Student: The target is an invasion associated locus B family protein: MHNTSLFRTACAALALIVAPSTAWSQSEPYGQPVGGWTFNQTPEGGAIKCRAILKSGNQTYVMGGSTSGGSFYVSVNAGNIAKGQYPGSSLVLASGNRNVTVTSDGGRMWFQLVDFDMEKVAQEGAFVLNVRLKNGGFGGGEMTLNKAAPKALDRLFECIQSNGG

The starting minibinder is: MREEEARKKYEQLRKELREIAKEETGDTKIPVELFYDADNDEFFAYLRNVTDTDLIEAIEEAVEKYN

Modelled complex:
Amino acid sequence: MHNTSLFRTACAALALIVAPSTAWSQSEPYGQPVGGWTFNQTPEGGAIKCRAILKSGNQTYVMGGSTSGGSFYVSVNAGNIAKGQYPGSSLVLASGNRNVTVTSDGGRMWFQLVDFDMEKVAQEGAFVLNVRLKNGGFGGGEMTLNKAAPKALDRLFECIQSNGG
Amino acid sequence: MREEEARKKYEQLRKELREIAKEETGDTKIPVELFYDADNDEFFAYLRNVTDTDLIEAIEEAVEKYN
């Protein structure tokens, strides 16, 4: 029996695509939430990108990394930081300041860290981001994670490692 | 103002704003975005979702002292 609605029914027959392991072009959850943090994994350019996400107040925090290695990143809402690149910016931690380059697309802003500094961000659970503006000014704010941030970072590392990173 | 001096004032003002929030609300977690505009030699703040008018006024007064 031929089903001439197969293109539309093929969308239904494509329900066979329910195999989770074949959804590599989509974000998939990675385990259960931990202390308000959620986790996902996304295929990107032959690697897997892992994210730990916390929505708290008017802020969305992301700690992220990739199986391709290299650096980790922190992403926050950009606030009033315009689209651009901001070298010479400072990540202010109780354990000391870090020089970072902040990138903003006008909605989100992010900076990269090595794993040791990412661990400090999570362990301290708070930081100030001082963005050095193009005119030599400053902008930014205080960021407060929650007490589960260290466990969330462990889960991020597990996601990366379990996917071959 | 020179960038080094501006950075010191920016950091000091941020500390003052945190203390104002603690005194006015008992809560240091206010969504204050603090700016220094070097072209106009001006400090200013954005207050997101803050409706406490006494807090708003105290923050604005503190920022104005730096201008």
């Amino acid at each position: 029996m031929h089903n001439t609605s197969l293109f539309r029914t093929a969308c239904a027959a494509l329900a066979l695509i329910v195999a989770p392991s074949t959804a590599w072009s989509q974000s998939e959850p990675y385990g259960q939430p931990v202390g308000g943090w959620t986790f996902n994994q996304t295929p990107e350019g032959g690697a897997i990108k892992c994210r730990a996400i916390l929505k708290s107040g008017n802020q969305t925090y992301v700690m992220g990394g990739s199986t391709s290695g290299g650096s980790f990143y922190v992403s926050v809402n950009a606030g009033n930081i315009a689209k651009g690149q901001y070298p010479g910016s400072s990540l202010v931690l109780a354990s000391g300041n870090r020089n970072v380059t902040v990138t903003s697309d006008g909605g989100r802003m992010w900076f990269q860290l090595v794993d040791f500094d990412m661990e400090k961000v999570a362990q301290e659970g708070a930081f100030v981001l001082n963005v050095r503006l193009k005119n030599g000014g400053f902008g930014g704010g205080e960021m407060t994670l929650n007490k589960a941030a260290p466990k969330a970072l462990d889960r991020l590392f597990e996601c990366i490692q379990s996917n071959g990173g | 103002m020179r960038e080094e001096e501006a950075r010191k004032k920016y950091e000091q003002l941020r500390k003052e704003l945190r203390e104002i929030a603690k005194e006015e609300t008992g809560d240091t977690k206010i969504p204050v975005e603090l700016f220094y505009d070097a072209d106009n030699d001006e400090f200013f703040a954005y207050l997101r979702n803050v409706t406490d008018t006494d807090l708003i006024e105290a923050i604005e007064e503190a920022v104005e002292k730096y201008n």

All structures and outcomes here are computed predictions, untested by experiment.

The first candidate is Y10L+E11N+K29L. In binder helix 1, Y10 rests on target N130, F138 and G139 and hydrogen-bonds to G140's backbone, while E11 grazes target N130. The binder's loop residue K29 meets target T144. Which way does affinity shift?

Tutor: Sharply downward, by prediction, with no reliable binding pose. Losing the tyrosine's contacts may matter, but the swaps can't be separated.

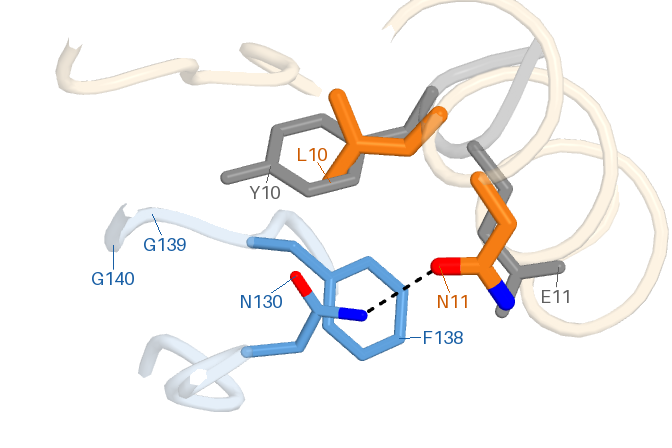
Y10L+E11N near target N130 and F138 to G140, with old side chains gray, new ones orange and target residues blue. These views use one predicted model apiece and draw its polar contacts as dashes; a bond that most other predictions lack is treated as absent in the text.

Student: How would you characterise A6T? This helix 1 alanine only brushes target F138.

Tutor: Very unfavourable for predicted binding. Threonine brushes F138 too, so the contacts don't explain the drop.

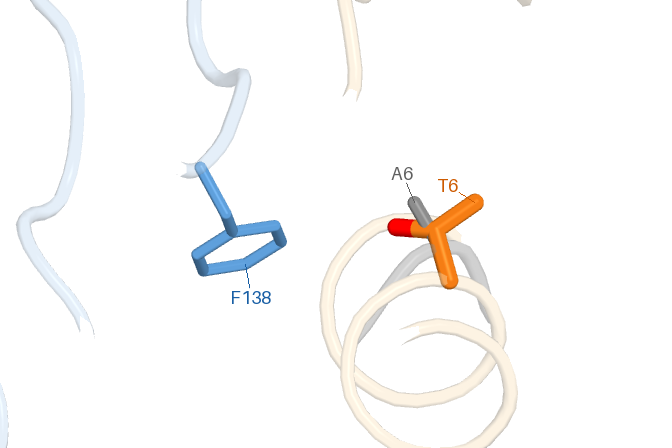
A6T beside target F138.

Student: Is Y10Q, replacing only the ring that lies on target N130, F138 and G139, better, worse or the same as the incumbent, our best design so far?

Tutor: Predicted to be worse. Glutamine hydrogen-bonds to target N130 and still meets F138, but loses G139 and the bond to G140. Tyrosine probably covers this flat, glycine-rich strand better.

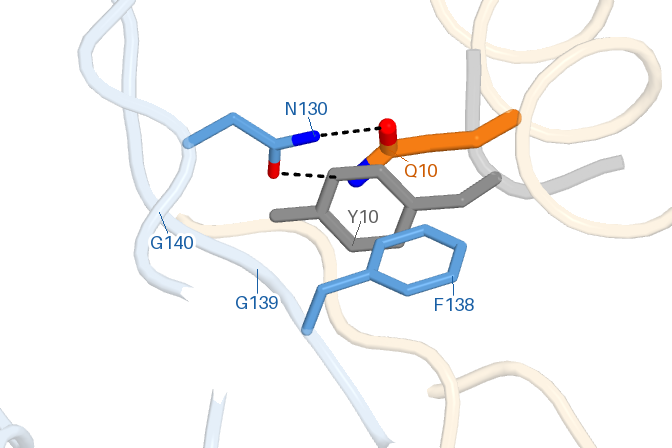
Y10Q with target N130 and F138 to G140.

Student: Consider R18K+P31T+A38H. Binder R18, in helix 1, forms a salt bridge with target E142. In the binder's loops, P31 has no steady contact and A38 touches target N135 and G136. Does this raise, lower or preserve binding?

Tutor: It raises predicted binding and becomes the incumbent. Binder K18 lies against target E142, which gains a salt bridge with binder R14, and binder H38 touches target G136. The new T31 hydrogen-bonds through its backbone to target N58, bonds to E142's backbone and nestles against G141 and M143. Threonine offers hydrogen-bond donors that proline lacks, though this candidate alone can't assign credit.

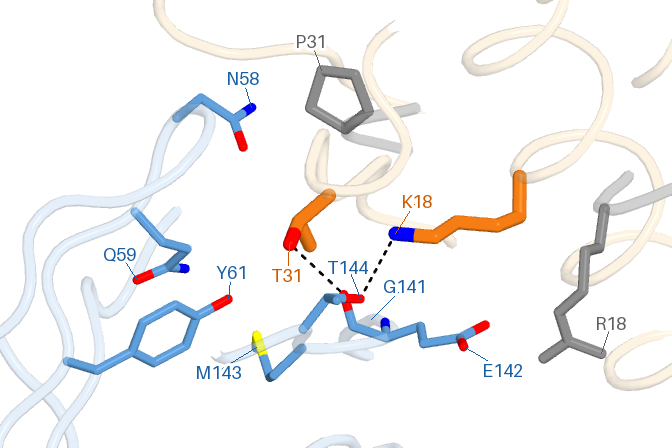
P31T+R18K near target N58 and G141 to T144.

Student: Where does R14M move affinity? This helix 1 arginine leans on target V128 and pairs with E142.

Tutor: Far downward, in the prediction. Methionine touches target V128, G141 and E142 but cannot form the salt bridge, and binder T31 loses its hydrogen bonds. Arginine's charged tip may hold this region in register.

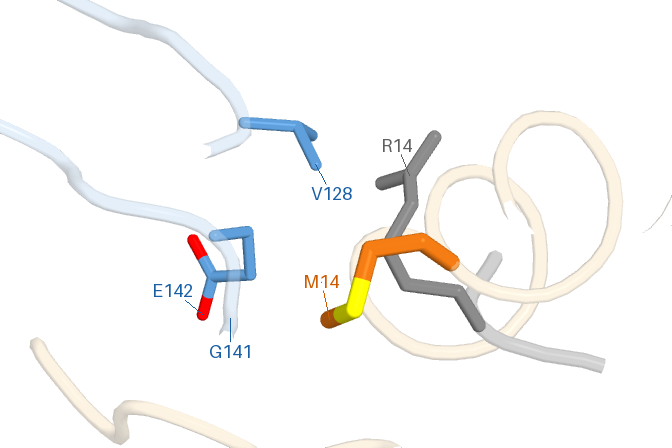
R14M with target V128, G141 and E142.

Student: What is the effect of R14L+F35L+L47Q? Besides that arginine, it replaces strand 1's F35, which sits against target N80, I81 and G139, and loop residue L47, which skims target N58.

Tutor: Predicted binding suffers badly, and no dependable pose emerges. Losing both the salt bridge and the aromatic ring is a plausible cause.

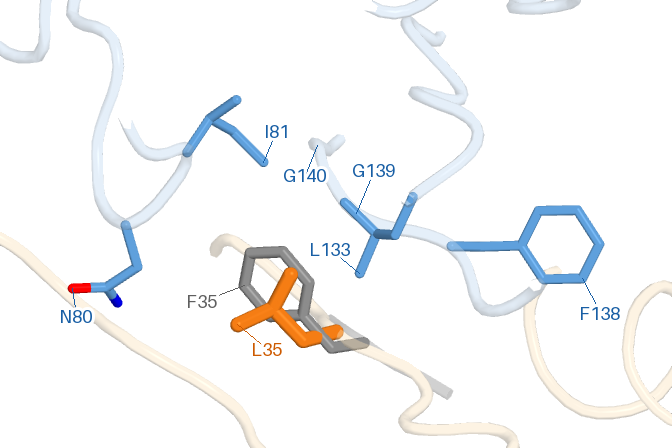
F35L among target N80, I81, L133 and G139.

Student: How does T31P compare with the incumbent? It restores the loop proline where threonine engages target N58 and G141 to M143.

Tutor: Far worse, as modelled. Proline merely grazes target N58, and binder R14 loses its salt bridge. This isolates T31 as important to the earlier gain, probably because its hydrogen bonds fasten the loop to the target.

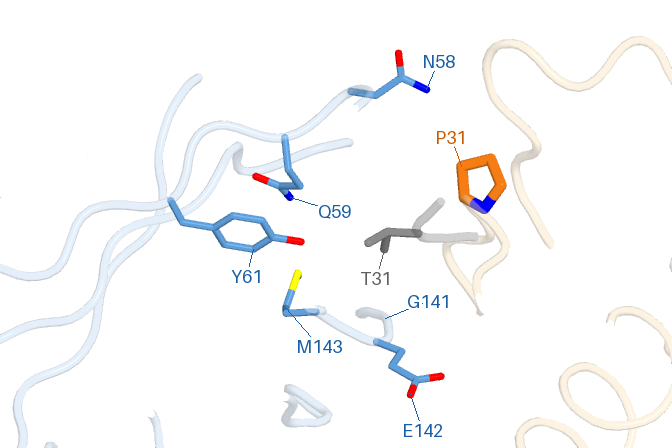
T31P near target N58 and G141 to M143.

Student: Take Y10R+E33R+H38K. Binder Y10 lines target F138 to G140, and binder H38 meets target G136. E33, in binder strand 1, touches target G79 and hydrogen-bonds to N80. What happens to binding?

Tutor: It is expected to fall steeply, with no trustworthy pose. The long, positive side chains may fit poorly where the ring and acid were, but no single swap can be blamed.

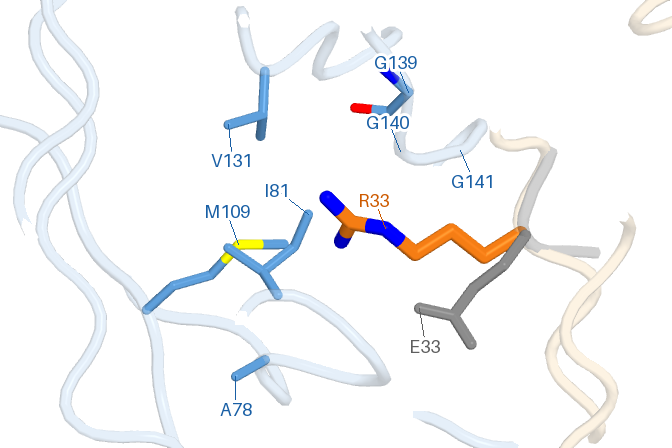
E33R laid onto the incumbent's pose, near target A78, I81 and G140.

Student: Which direction does affinity take with A6G+F35V+N49E? Binder A6 now rests on target F138, binder F35 on target N80, I81 and G139, and the binder's loop residue N49 brushes target N58.

Tutor: It likely drops a long way, and the pose is uncertain. Valine may be too short to replace the ring, and glycine may loosen the helix.

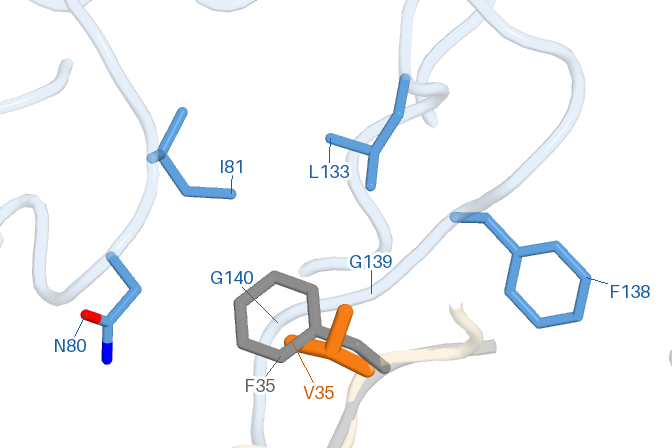
F35V overlaid on the incumbent's pose, with target N80, I81 and G139.

Student: Characterise Y10S+Y36L+Y46H. Binder Y10 lies along target F138 to G140, strand 1's Y36 contacts target F138 and pairs with its backbone, and strand 2's Y46 touches target N80.

Tutor: Strongly unfavourable in the prediction, which yields no convincing complex. Shrinking these tyrosines together probably removes too much packing surface.

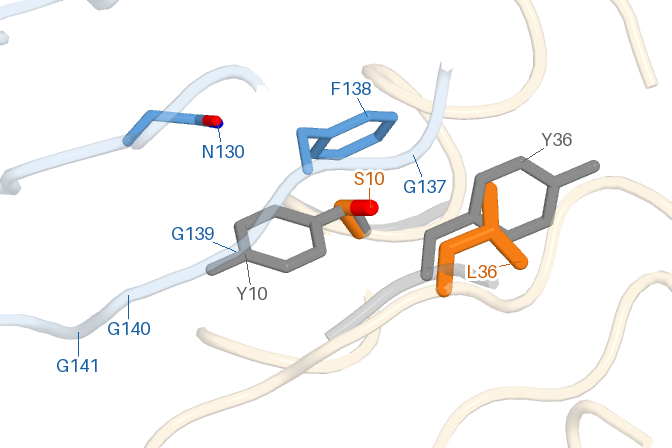
Y10S+Y36L placed on the incumbent's pose, beside target N130 and G137 to G141.

Student: Is V32N+N49E+V50H better, worse or the same? These binder loop residues make only glancing contact, V32 with target G140 and G141, the others with target N58.

Tutor: Much worse by prediction, without a settled pose. Such light contacts don't explain it, though the loops' shape might depend on these residues.

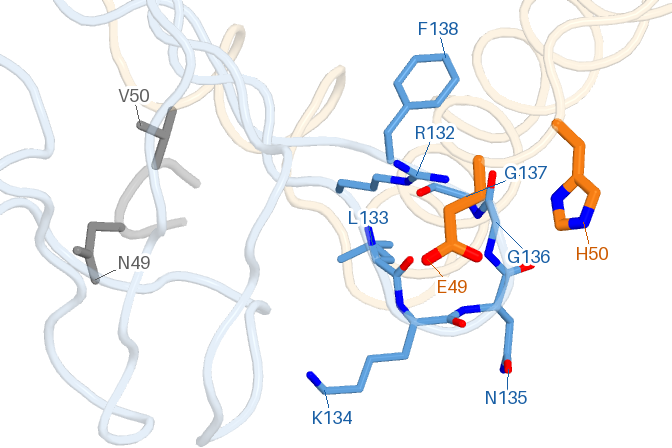
N49E+V50H laid onto the incumbent's pose, with target R132 to F138.

Student: Consider K29G+E33K+R48F. Binder K29 meets target T144 and bonds to L145's backbone, while binder E33 engages target G79 and N80. The binder's loop residue R48 hydrogen-bonds to target N58 and G79. Does binding rise, fall or hold?

Tutor: Modelled binding falls heavily, and the binder finds no reliable placement. Both candidates that reverse E33's charge fare badly, which is suggestive, but neither isolates it.

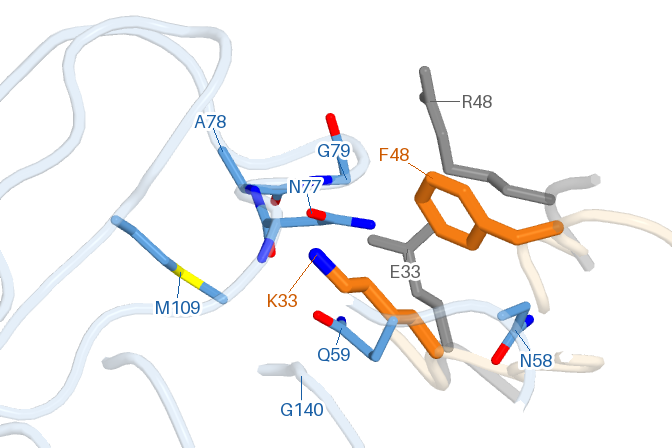
E33K+R48F overlaid on the incumbent's pose, near target N58, G79 and G140.

Student: Which way does affinity go with R48P alone, at that loop position beside target N58 and G79?

Tutor: Upward, by prediction, making this the incumbent. Proline keeps the backbone hydrogen bond to target N58 and gives up G79. Binder Y46 now meets target G79, and binder E33 and F35 settle against target G140. A stiffer loop may position the neighbouring strands better.

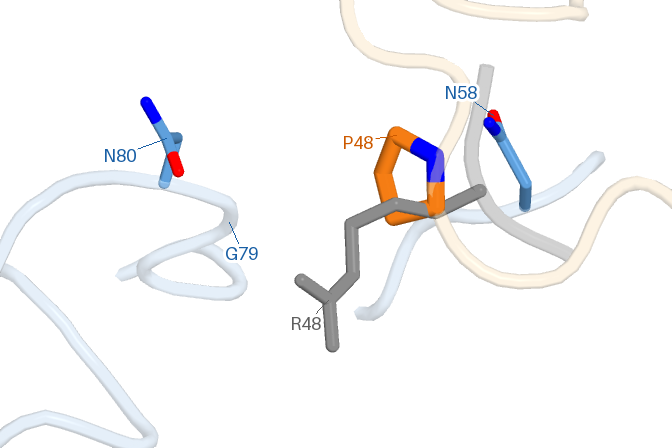
R48P with target N58, G79 and N80.

Student: What effect does L34T have? This strand 1 leucine pairs backbone to backbone with target G140.

Tutor: Unfavourable: computed binding suffers. The pairing survives, but binder A6, R7 and R14 lose contacts with target F138, N130 and E142, respectively. Leucine's larger hydrophobic side chain may help position helix 1.

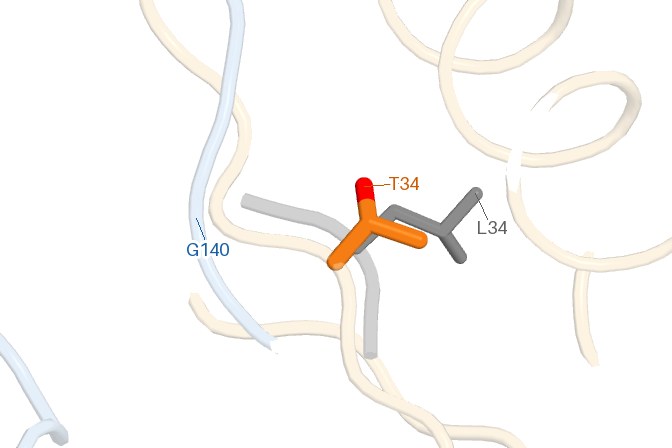
L34T beside target G140.

Student: How does K29P compare? In the incumbent, this loop lysine only skims target S56, G57 and N58.

Tutor: About the same in predicted binding, so the incumbent stays. Proline rests on target T144, and the lysine's charge seems dispensable.

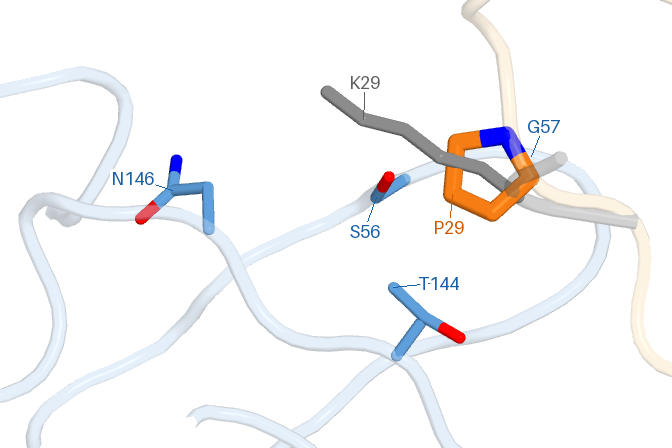
K29P near target S56, G57, T144 and N146.

Student: Take R7Q+R14K+H38A. Helix 1's R7 hydrogen-bonds to target N130 and lies on F138, near the like-charged R132. Binder R14 engages target V128 and E142, and binder H38 meets target G136. Is binding raised, lowered or preserved?

Tutor: Greatly lowered, as modelled. Binder Q7 keeps only target F138, and binder A38 still meets target G136. Binder K14 just grazes target V128, with no salt bridge. Charge alone may be insufficient there without arginine's reach, though the other swaps cloud this.

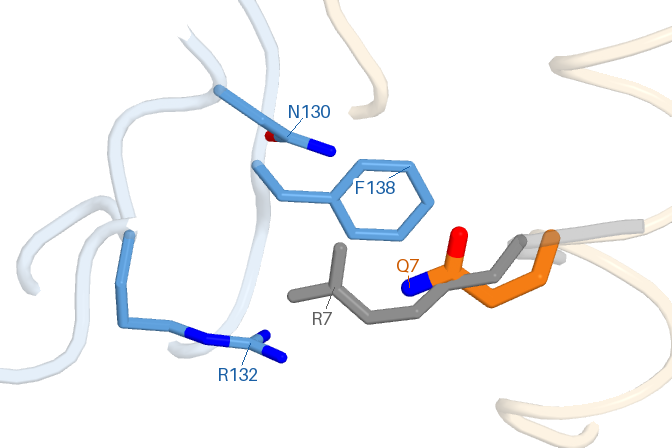
R7Q with target N130, R132 and F138.

Student: Where does K18L+F35Q+H38G send affinity? Binder K18 now forms a salt bridge with target E142, binder F35 covers target N80, I81, G139 and G140, and binder H38 touches target G136.

Tutor: Steeply downward, by prediction. The new L18 and G38 scarcely reach the target, while Q35 bonds to target N80's backbone and touches L133. That probably can't repay the lost ring packing and charge pairing.

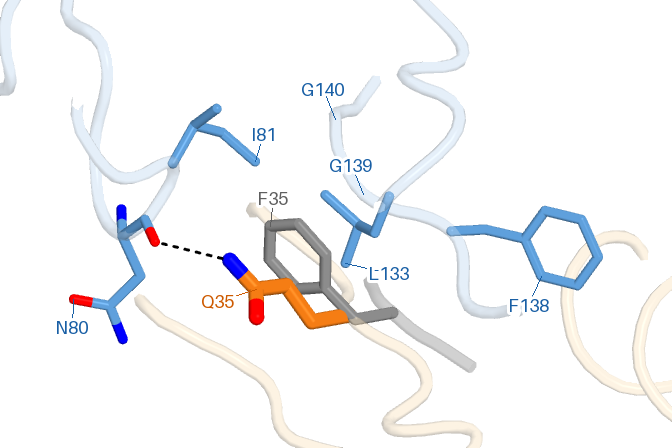
F35Q among target N80, I81, L133 and G139.

Student: Which design is best overall?

Tutor: The one carrying R18K+P31T+A38H+R48P, with a confidently modelled interface and far better predicted binding than the start: MREEEARKKYEQLRKELKEIAKEETGDTKITVELFYDHDNDEFFAYLPNVTDTDLIEAIEEAVEKYN

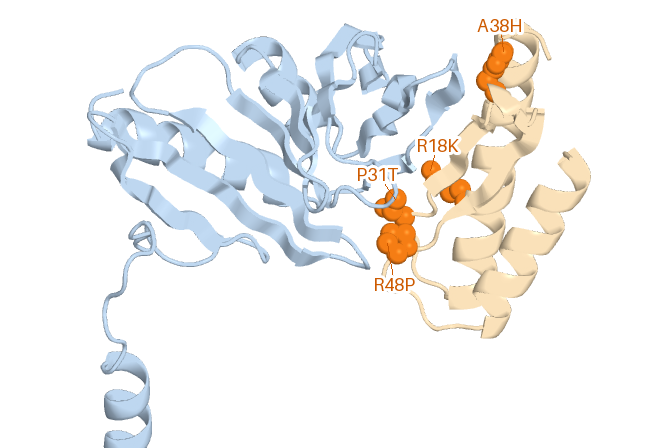
The whole final complex, with the target pale blue, the binder pale orange and side chains that differ from the start as orange spheres.

Student: What does this target want from a binder?

Tutor: The predictions favour a binder strand that pairs through L34 and Y36 with the backbone of target G140 and F138, flanked by aromatic rings: Y10 along that target strand and F35 against target N80 and I81. They favour arginine at binder position 14, reaching target E142 alongside binder K18, and a hydrogen-bonding threonine at 31 between target N58 and E142. Single swaps also support a small alanine at binder position 6, a hydrophobic leucine at 34 and a rigid proline at 48, while 29 accepts lysine or proline.

In the binder, they disfavour threonine at 6 or 34, glutamine at 10, methionine at 14 and proline at 31. Removing the ring at 35 or making 33 positive also looks risky, though that evidence comes only from combined swaps.